# Side-chain replacements in a minibinder against a recombinase

A tryptophan on a loop of the recombinase is the most distinctive residue of the site studied here. The starting binder, a 73-residue protein with four helices, lay against this loop, neighboring strands and a helical surface. The structures were modeled and the outcomes computed, so every effect on binding is a prediction.

Target sequence: MNAIDEFKQRYEAVVMSHEFIIPPTDDGWFGFVSGMTDIREGSNDTLKVVVTVSQGNGKWGMARLWRSWMKITADYMASNGAKMPLMTREDCSWYGSRPFNEKDAHELFTAQWLGVDENGNRLSWKKSEGENVADKGQRFIAMMRHQDWCIEKGIALPKPRNSELHELEQSQNM

Starting binder: SEIKELIRLLRSGELSQEEAKKVVKKLKKAFKKLAKENPENPEEIASQFIRVAVPFLFGRDNVIEAMAFLSDI

Backbone model:
């Protein structure tokens, strides 16, 4: 069994995982209790609960989730022999290659799904990456297209319930 | 510039796959010329070429095939 097949099996187990962000308020606590009750009633298994301290608002923005997807995607690409061609420093000839990595996946698949402009520049996922930030709709569509591509390849991608992507998916059913 | 014009052609949506391959070959040569003019960043320039070219080869769903083609030319 290769690493991709092992990942797919683990992904199915992780997809059954649930995550709650519990603000320090009564409403936050009651929301967790309600959600946990639903999980308990829908499960015949012993449940494990892990509690950690959350940072910031605790929600996975699309850019953060995208980066985690790029790690998984890059591992898949590299295990299938993908390599980045190189140029020599001496005469700038195309020569040699190096293994595909996470930064390559980010750049390549961002360009693939968000596109490039007339100057070869791609849109950014957030302001810290660049000034020309893709709007929320563009980012949503790009992530859905990447998910579809990964499904076709058998690559399992996590989609936490407390993510902006998950919320946008739910609103599209309205 | 030559790179801008070649990108404009690719973005037109008017090219067959064979025509797009020919434009990408010209684009590769143009990026080599760009690297000679900016020799301190050849790896970044190679990366720019790849991410500009891949979306226009073999449809957007065939990234692995596009990477293989770019490695062969």
């Amino acid at each position: 069994m290769n690493a991709i097949d092992e990942f797919k099996q683990r992904y199915e187990a992780v997809v059954m995982s649930h995550e709650f962000i519990i603000p320090p308020t009564d409403d936050g606590w009651f929301g967790f209790v309600s959600g946990m009750t639903d999980i308990r009633e829908g499960s015949n298994d012993t449940l494990k609960v892990v509690v950690t301290v959350s940072q910031g608002n605790g929600k996975w923005g699309m850019a953060r989730l995208w980066r985690s997807w790029m790690k998984i995607t890059a591992d898949y690409m590299a295990s299938n022999g993908a390599k980045m061609p190189l140029m020599t420093r001496e005469d700038c000839s195309w020569y040699g290659s190096r293994p595909f990595n996470e930064k390559d996946a980010h750049e390549l698949f961002t360009a693939q799904w968000l596109g490039v402009d007339e100057n070869g520049n791609r849109l950014s996922w957030k302001k810290s990456e660049g000034e020309n930030v893709a709007d929320k709709g563009q980012r949503f569509i790009a992530m859905m297209r990447h998910q579809d591509w990964c499904i076709e390849k058998g690559i399992a991608l996590p989609k936490p319930r407390n993510s902006e992507l998950h919320e946008l998916e739910q609103s599209q059913n309205m | 510039s030559e790179i801008k014009e070649l990108i404009r052609l690719l973005r037109s949506g008017e090219l067959s796959q064979e025509e797009a391959k020919k434009v990408v070959k010209k684009l590769k040569k143009a990026f080599k010329k760009l690297a000679k003019e900016n020799p301190e960043n050849p790896e970044e320039i190679a990366s720019q070429f790849i991410r500009v070219a891949v979306p226009f080869l073999f449809g957007r769903d065939n990234v692995i095939e596009a990477m293989a083609f770019l490695s062969d030319i």

Binder helices 2 and 3 met the target's Trp94 and Met87, helix 4 lay near Phe100, Leu108 and Phe109, and helix 1 reached the loop carrying Glu118. Below, residues numbered up to 73 belong to the binder and all higher numbers to the target. Each round was compared with the template, the best design up to that point.

## 1. F49R

Phe49, in binder helix 3, rested against the target's Trp94. With arginine in its place, the design scored far below the template, and no reliable bound arrangement emerged. A charged group probably suited this spot poorly, where a nonpolar side chain had covered the indole ring.

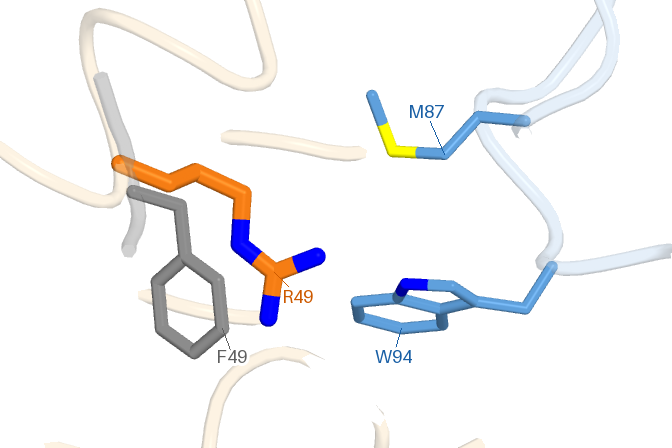
F49R near target Met87 and Trp94, with the old side chain in gray, the new one in orange and target residues in blue. Each close-up shows one of several predicted models, with close polar atoms joined by dashes; the discussion ignores those that don't recur across predictions.

## 2. A35P+P39E

Ala35, in helix 2, sat against Met87 and Cys92, while Pro39, in the following loop, only grazed Arg89. The pair scored far below the template and left the binder's placement uncertain. Proline lacks the amide hydrogen needed within a helix and may have distorted helix 2, although this round could not separate the replacements.

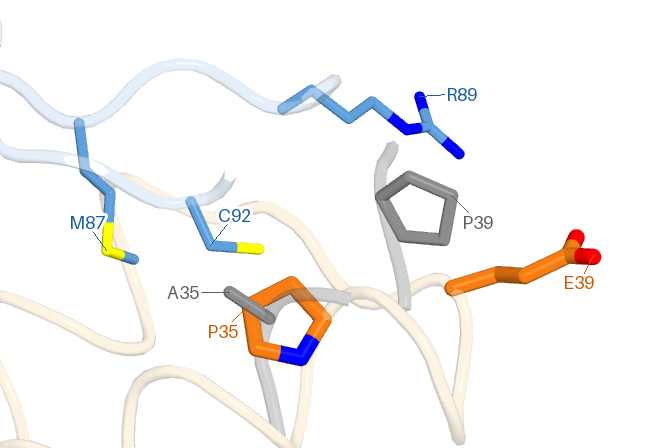
A35P+P39E with target Met87, Arg89 and Cys92.

## 3. P42V

Pro42, early in helix 3, touched Met87 and Arg89. Valine scored above the template and was carried forward. It kept only the Met87 contact, while binder Met67 gained one with Met84. A small shift in seating may have helped, but the local contacts offered no clear explanation.

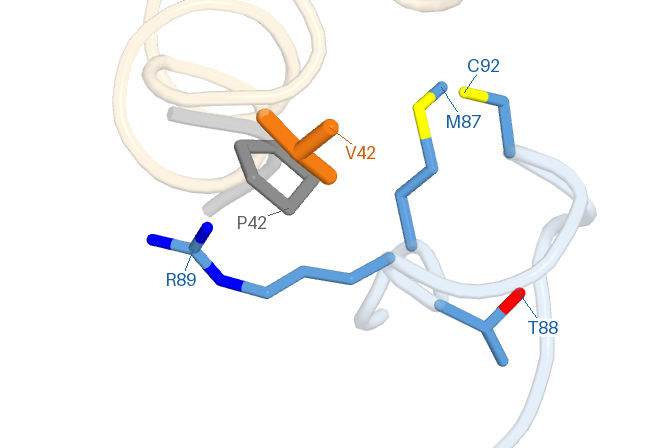
P42V with target Met87, Thr88, Arg89 and Cys92.

## 4. K4E+R60P

Lys4, in helix 1, formed a salt bridge with Glu118. Arg60, in the loop before helix 4, lay against Gln112 and Trp113, near the like-charged Arg145, and hydrogen-bonded to Gln112 through its backbone. This variant scored below the template. Glu4 found no stable partner, Pro60 retained only Trp113, and other contacts with the target's 116–120 loop lapsed. Either the charge reversal or the lost hydrogen bond could have been responsible.

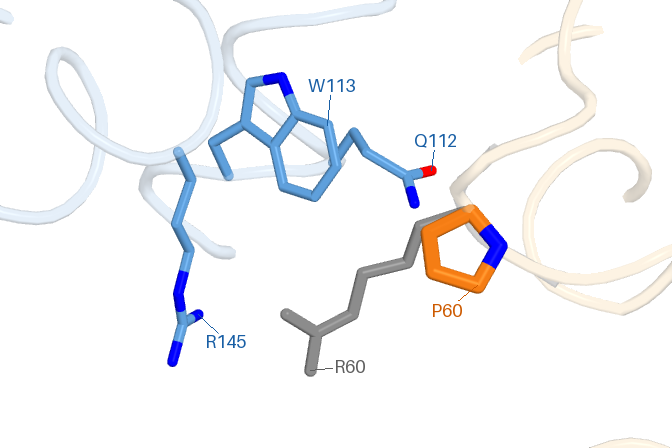
R60P with target Gln112, Trp113 and Arg145.

## 5. R11P

Arg11, in helix 1, hydrogen-bonded to the backbone of Val116 and lay along Asp117 and Glu118. The proline replacement scored below the template. It made no lasting contact, and binder Val52 and Phe56 lost Gly120 and Val116, respectively. The long, positive side chain had probably helped tether this acidic loop.

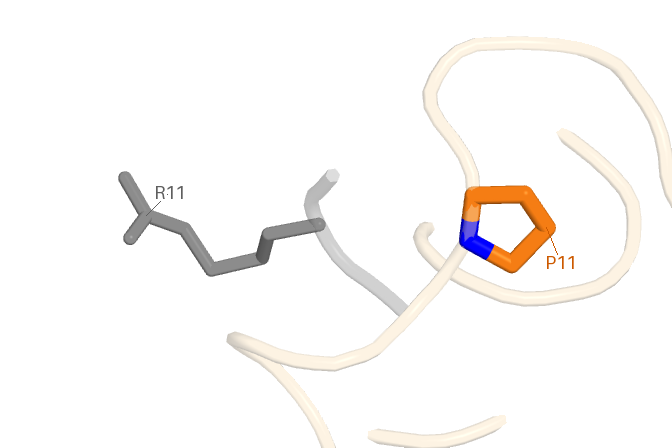
R11P, with the old binder laid onto the new pose and no target residue near enough to draw.

## 6. M67D

Met67, in helix 4, contacted Met84 and Leu108. Aspartate scored far below the template, and the model no longer settled on a dependable complex. Placing a short carboxylate among nonpolar side chains likely meant stripping away its water without supplying a partner.

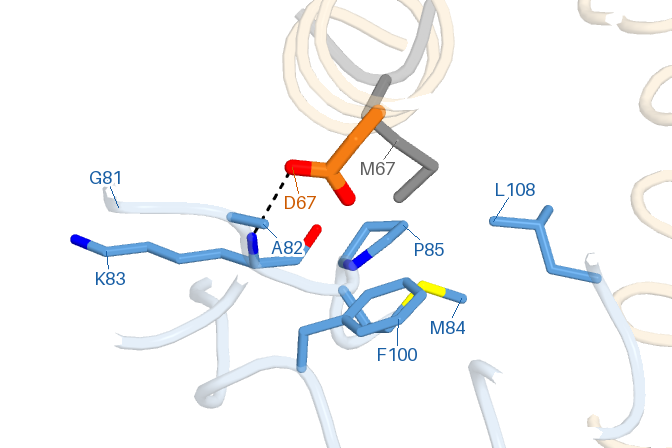
M67D with target Gly81, Ala82, Lys83, Met84, Pro85, Phe100 and Leu108.

## 7. F49K

Phe49, still against Trp94, was next exchanged for lysine. The result scored far below the template, without a credible docked structure. Although cations can interact favorably with aromatic rings, neither lysine nor arginine served here, suggesting that the position needed nonpolar packing.

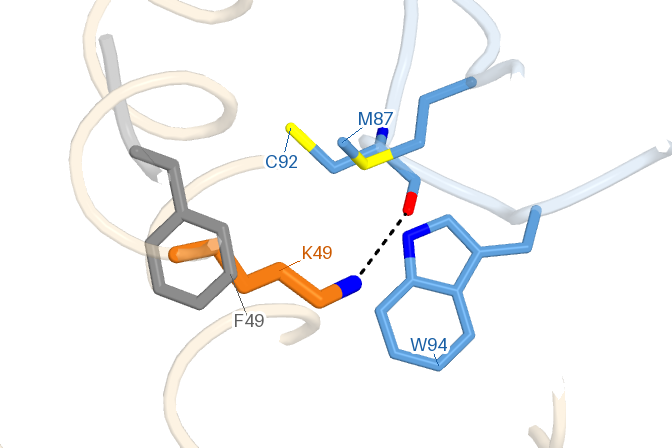
F49K with target Met87, Cys92 and Trp94.

## 8. V63P

Val63, near the start of helix 4, touched Phe109. Proline scored above the template, and this design took its place. Pro63 contacted Met77 and Trp149 as well as Phe109, and binder Ile64 reached Asn80. A helix's first turn readily accommodates proline, and its compact ring appeared to fit this aromatic-rich patch more fully.

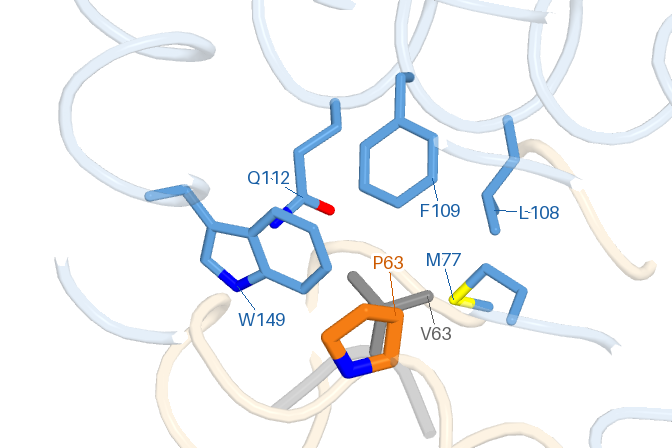
V63P with target Met77, Leu108, Phe109, Gln112 and Trp149.

## 9. K32M+D61W

Lys32, in helix 2, lay against Cys92. The loop residue Asp61 hydrogen-bonded through its backbone to Trp149 and Lys153, close to the like-charged Glu152. Together the replacements scored far below the template. Met32 moved to Ser93 and Trp94, Trp61 had no persistent contact, and helix 1 lost contacts with Val116, Asp117 and Glu118. Disruption of the loop's hydrogen bonds was a plausible cause, but not an isolated one.

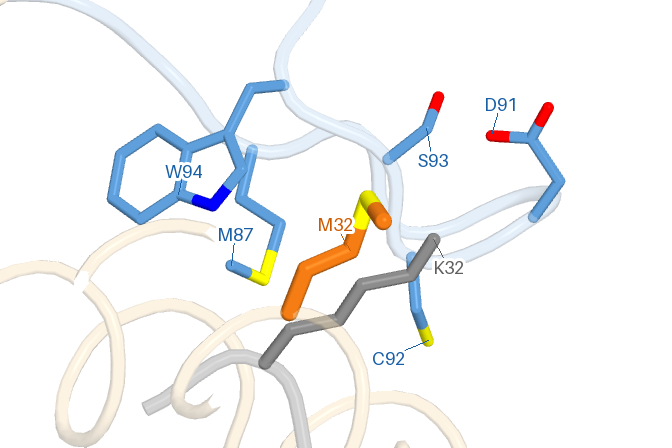
K32M with target Met87, Asp91, Cys92, Ser93 and Trp94.

## 10. E43A+D61E

Glu43, in helix 3, formed a salt bridge with Arg89, and Asp61 held its backbone bonds to Trp149 and Lys153. This combination scored far below the template. Neither new residue engaged the target consistently. Since even glutamate lost the bonds at position 61, aspartate may have helped shape the loop, though the missing salt bridge could also have mattered.

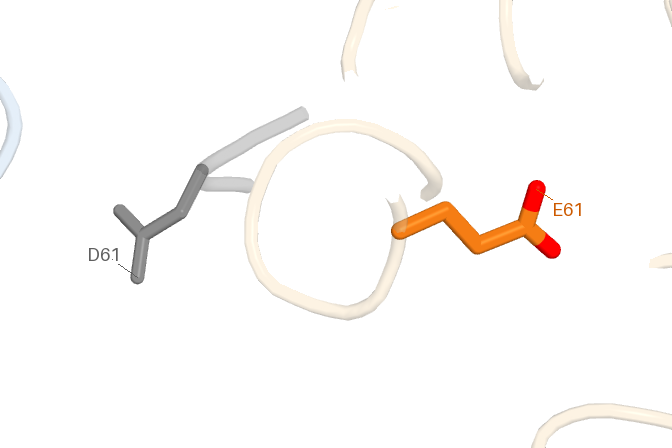
D61E, with the old binder laid onto the new pose and no target residue within drawing range.

## 11. A35P

Ala35, against Met87 and Cys92, was now replaced alone. Proline scored far below the template and yielded no trustworthy binding mode. It could therefore have accounted for round 2 without P39E, probably by deforming the helix where it approached the target closely.

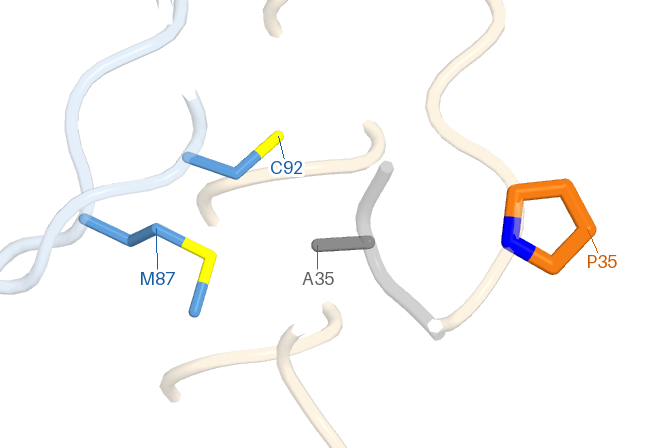
A35P, with the variant laid onto the earlier design's pose, beside target Met87 and Cys92.

## 12. K32E

Lys32 contacted Cys92 before its charge was reversed. The glutamate variant scored below the template. Glu32 leaned on Trp94 instead, and binder Ile7 lost Glu118, although Arg11 gained a hydrogen bond to the Asp117 backbone. Like methionine earlier, glutamate left Cys92, suggesting that lysine better preserved the seating of helix 2.

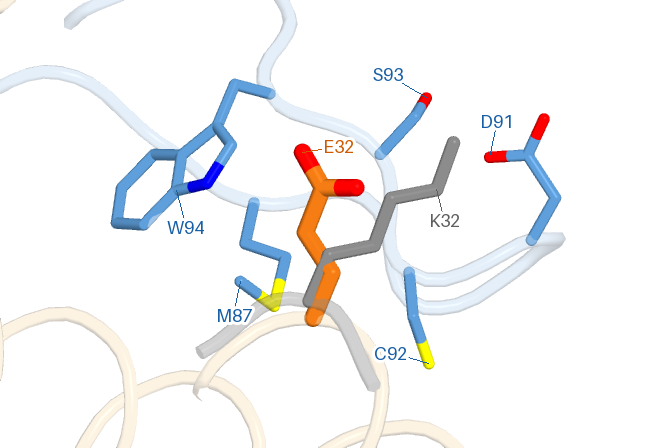
K32E with target Met87, Asp91, Cys92, Ser93 and Trp94.

## 13. K36F+P63V

Lys36, in helix 2, touched Cys92, and Pro63 contacted Met77, Phe109 and Trp149. The double replacement scored below the template. Phe36 kept Cys92, whereas Val63 touched Leu108 and Phe109 but neither Met77 nor Trp149, and Asp61 lost its bond to Trp149. Given round 8, the return to valine was the likelier cause; the effect of phenylalanine remained unknown.

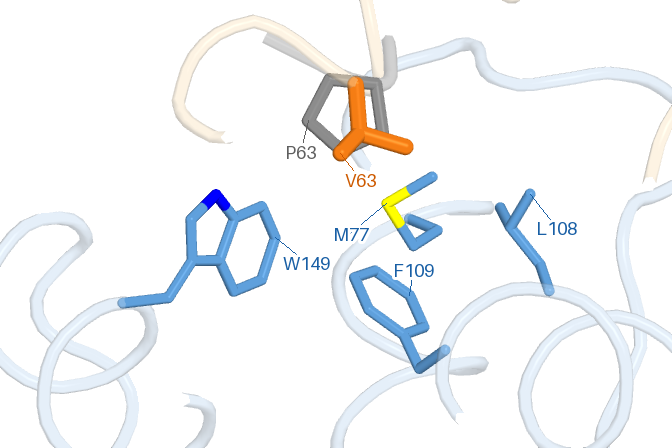
P63V with target Met77, Leu108, Phe109 and Trp149.

## 14. F49L+M67L

Phe49 lay on Trp94, and Met67 on Met84. The design with both leucines scored above the template and succeeded it. Leu49 preserved the Trp94 contact, and Leu67 reached Phe100 in addition to Met84. Unlike the charged residues tried at these positions, leucine kept both patches nonpolar. An aromatic ring was evidently dispensable at 49, but the gain could not be assigned to either replacement.

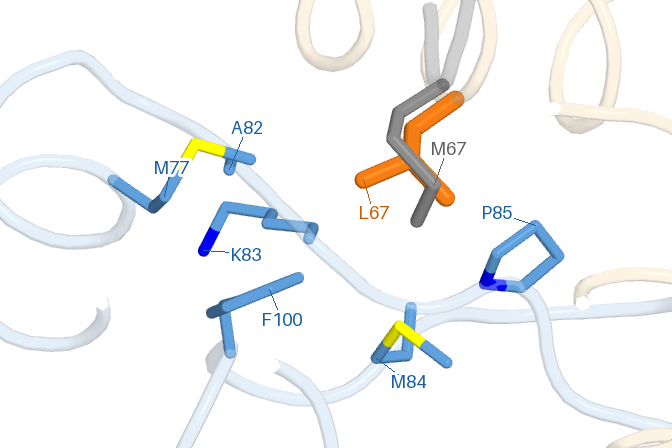
M67L with target Met77, Ala82, Lys83, Met84, Pro85 and Phe100.

## 15. A35E

Ala35 still occupied its place against Met87 and Cys92. Glutamate there scored far below the template. It contacted Met87 and Thr88 and hydrogen-bonded to the Thr88 backbone, but binder Lys28 and Ala46 lost interactions with Trp94, and the Glu43–Arg89 salt bridge broke. The larger side chain seemed to displace its neighbors. Together with proline, this pointed to a need for a small, helix-compatible residue.

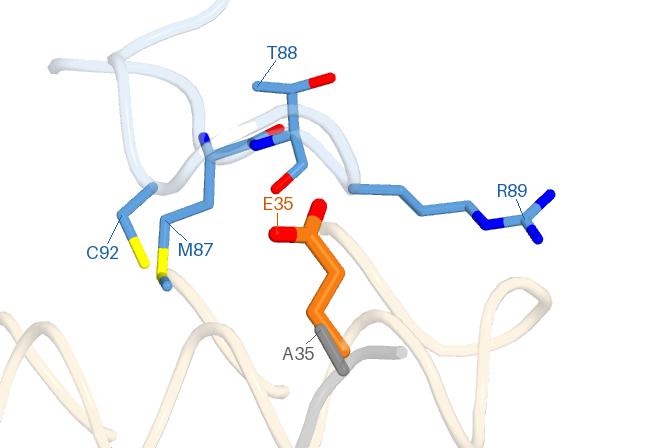
A35E with target Met87, Thr88, Arg89 and Cys92.

## 16. V42P

Val42, which touched Met87, was returned to the original proline. The reversion scored above the template and was retained. Pro42 regained Arg89, binder Ile45 met Met87 and Trp94, and Glu43 switched its salt bridge from Arg89 to Arg98. Because the opposite replacement had won in round 3, the preference probably depended on the intervening changes at 49, 63 and 67.

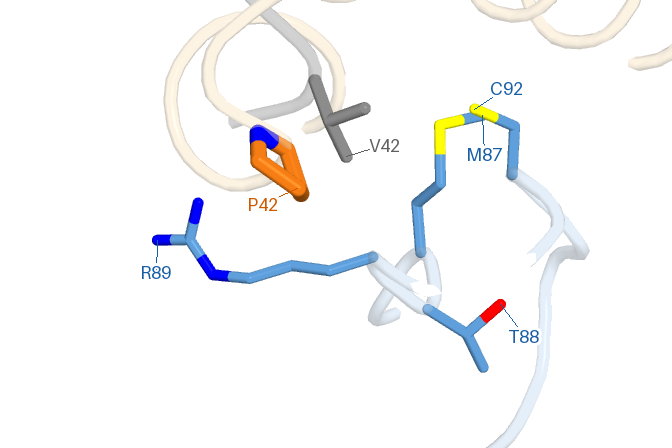
V42P with target Met87, Thr88, Arg89 and Cys92.

## 17. K4Y

Lys4 lay against Glu118 at this stage. Tyrosine scored below the template. It both touched and hydrogen-bonded to Glu118, but binder Arg11 lost that residue and Pro63 lost Leu108. As with glutamate in round 4, positive charge was removed beside an acidic loop, and a neutral hydrogen bond apparently did not compensate.

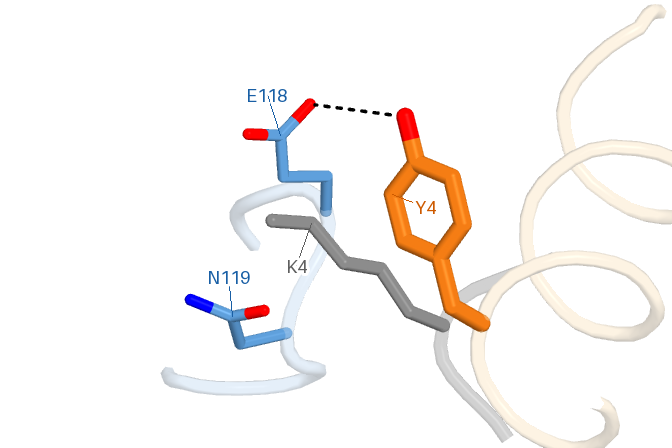
K4Y with target Glu118 and Asn119.

## 18. F31Y

Phe31, in helix 2, made only marginal contact with Met87 and Trp94. Tyrosine scored about level with the template, which was kept. The new ring remained equally peripheral, so its hydroxyl probably had little to engage. Arg11, Arg60 and Asp61 each lost an interaction elsewhere, without an evident effect on the outcome.

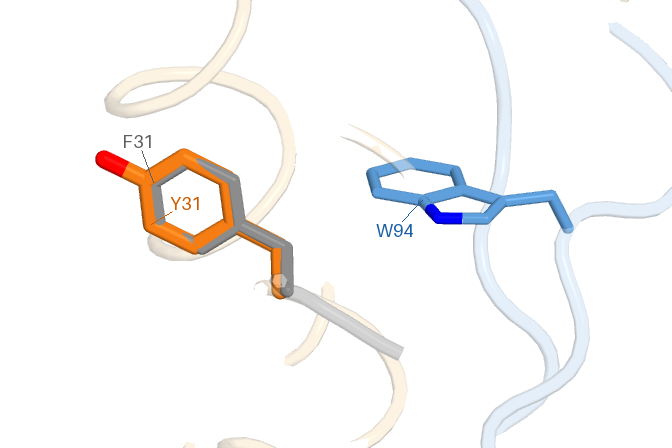
F31Y beside target Trp94.

## The resulting design

The best design came from round 16 and differed from the start by F49L+V63P+M67L. It scored far above the starting binder, and its interface was predicted with confidence.

Its sequence: SEIKELIRLLRSGELSQEEAKKVVKKLKKAFKKLAKENPENPEEIASQLIRVAVPFLFGRDNPIEALAFLSDI

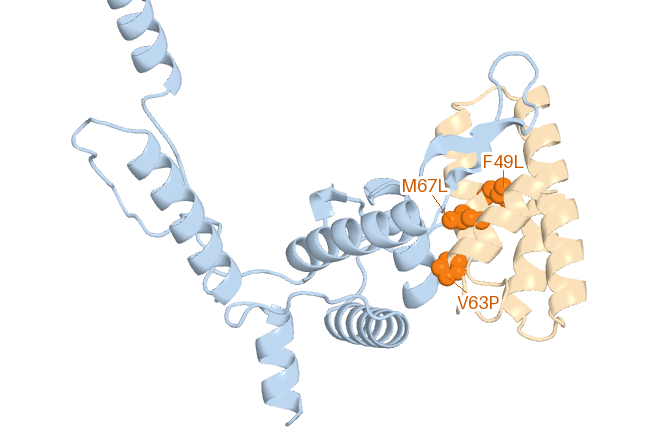
The whole final complex, with the target in pale blue, the binder in pale orange and side chains that differ from the start as orange spheres.

## What the predictions favor at this site

The predictions favored nonpolar contact in two regions. Around the target's Trp94 and Met87, the binder needed a small residue at 35, where alanine served, and a hydrophobic one at 49, supported by Ile45 and Ala46. On the surface formed by the target's Met77, Phe100, Leu108, Phe109 and Trp149, they favored proline at binder position 63 and a nonpolar side chain such as leucine at 67. The choice between proline and valine at 42 depended on the remaining sequence.

At the margins, the models favored binder Lys4 and Arg11 facing the acidic loop around Glu118, and Lys32 beside Cys92. Glu43, paired with a target arginine, and the backbone bonds of Arg60 and Asp61 also appeared worth preserving, although these residues were only replaced in combinations.

The changes to avoid were positive charge at 49, negative charge at 67, proline at 11 or 35, and a large polar side chain at 35. A new hydrogen bond did not improve the predicted binding when it came at the expense of established contacts.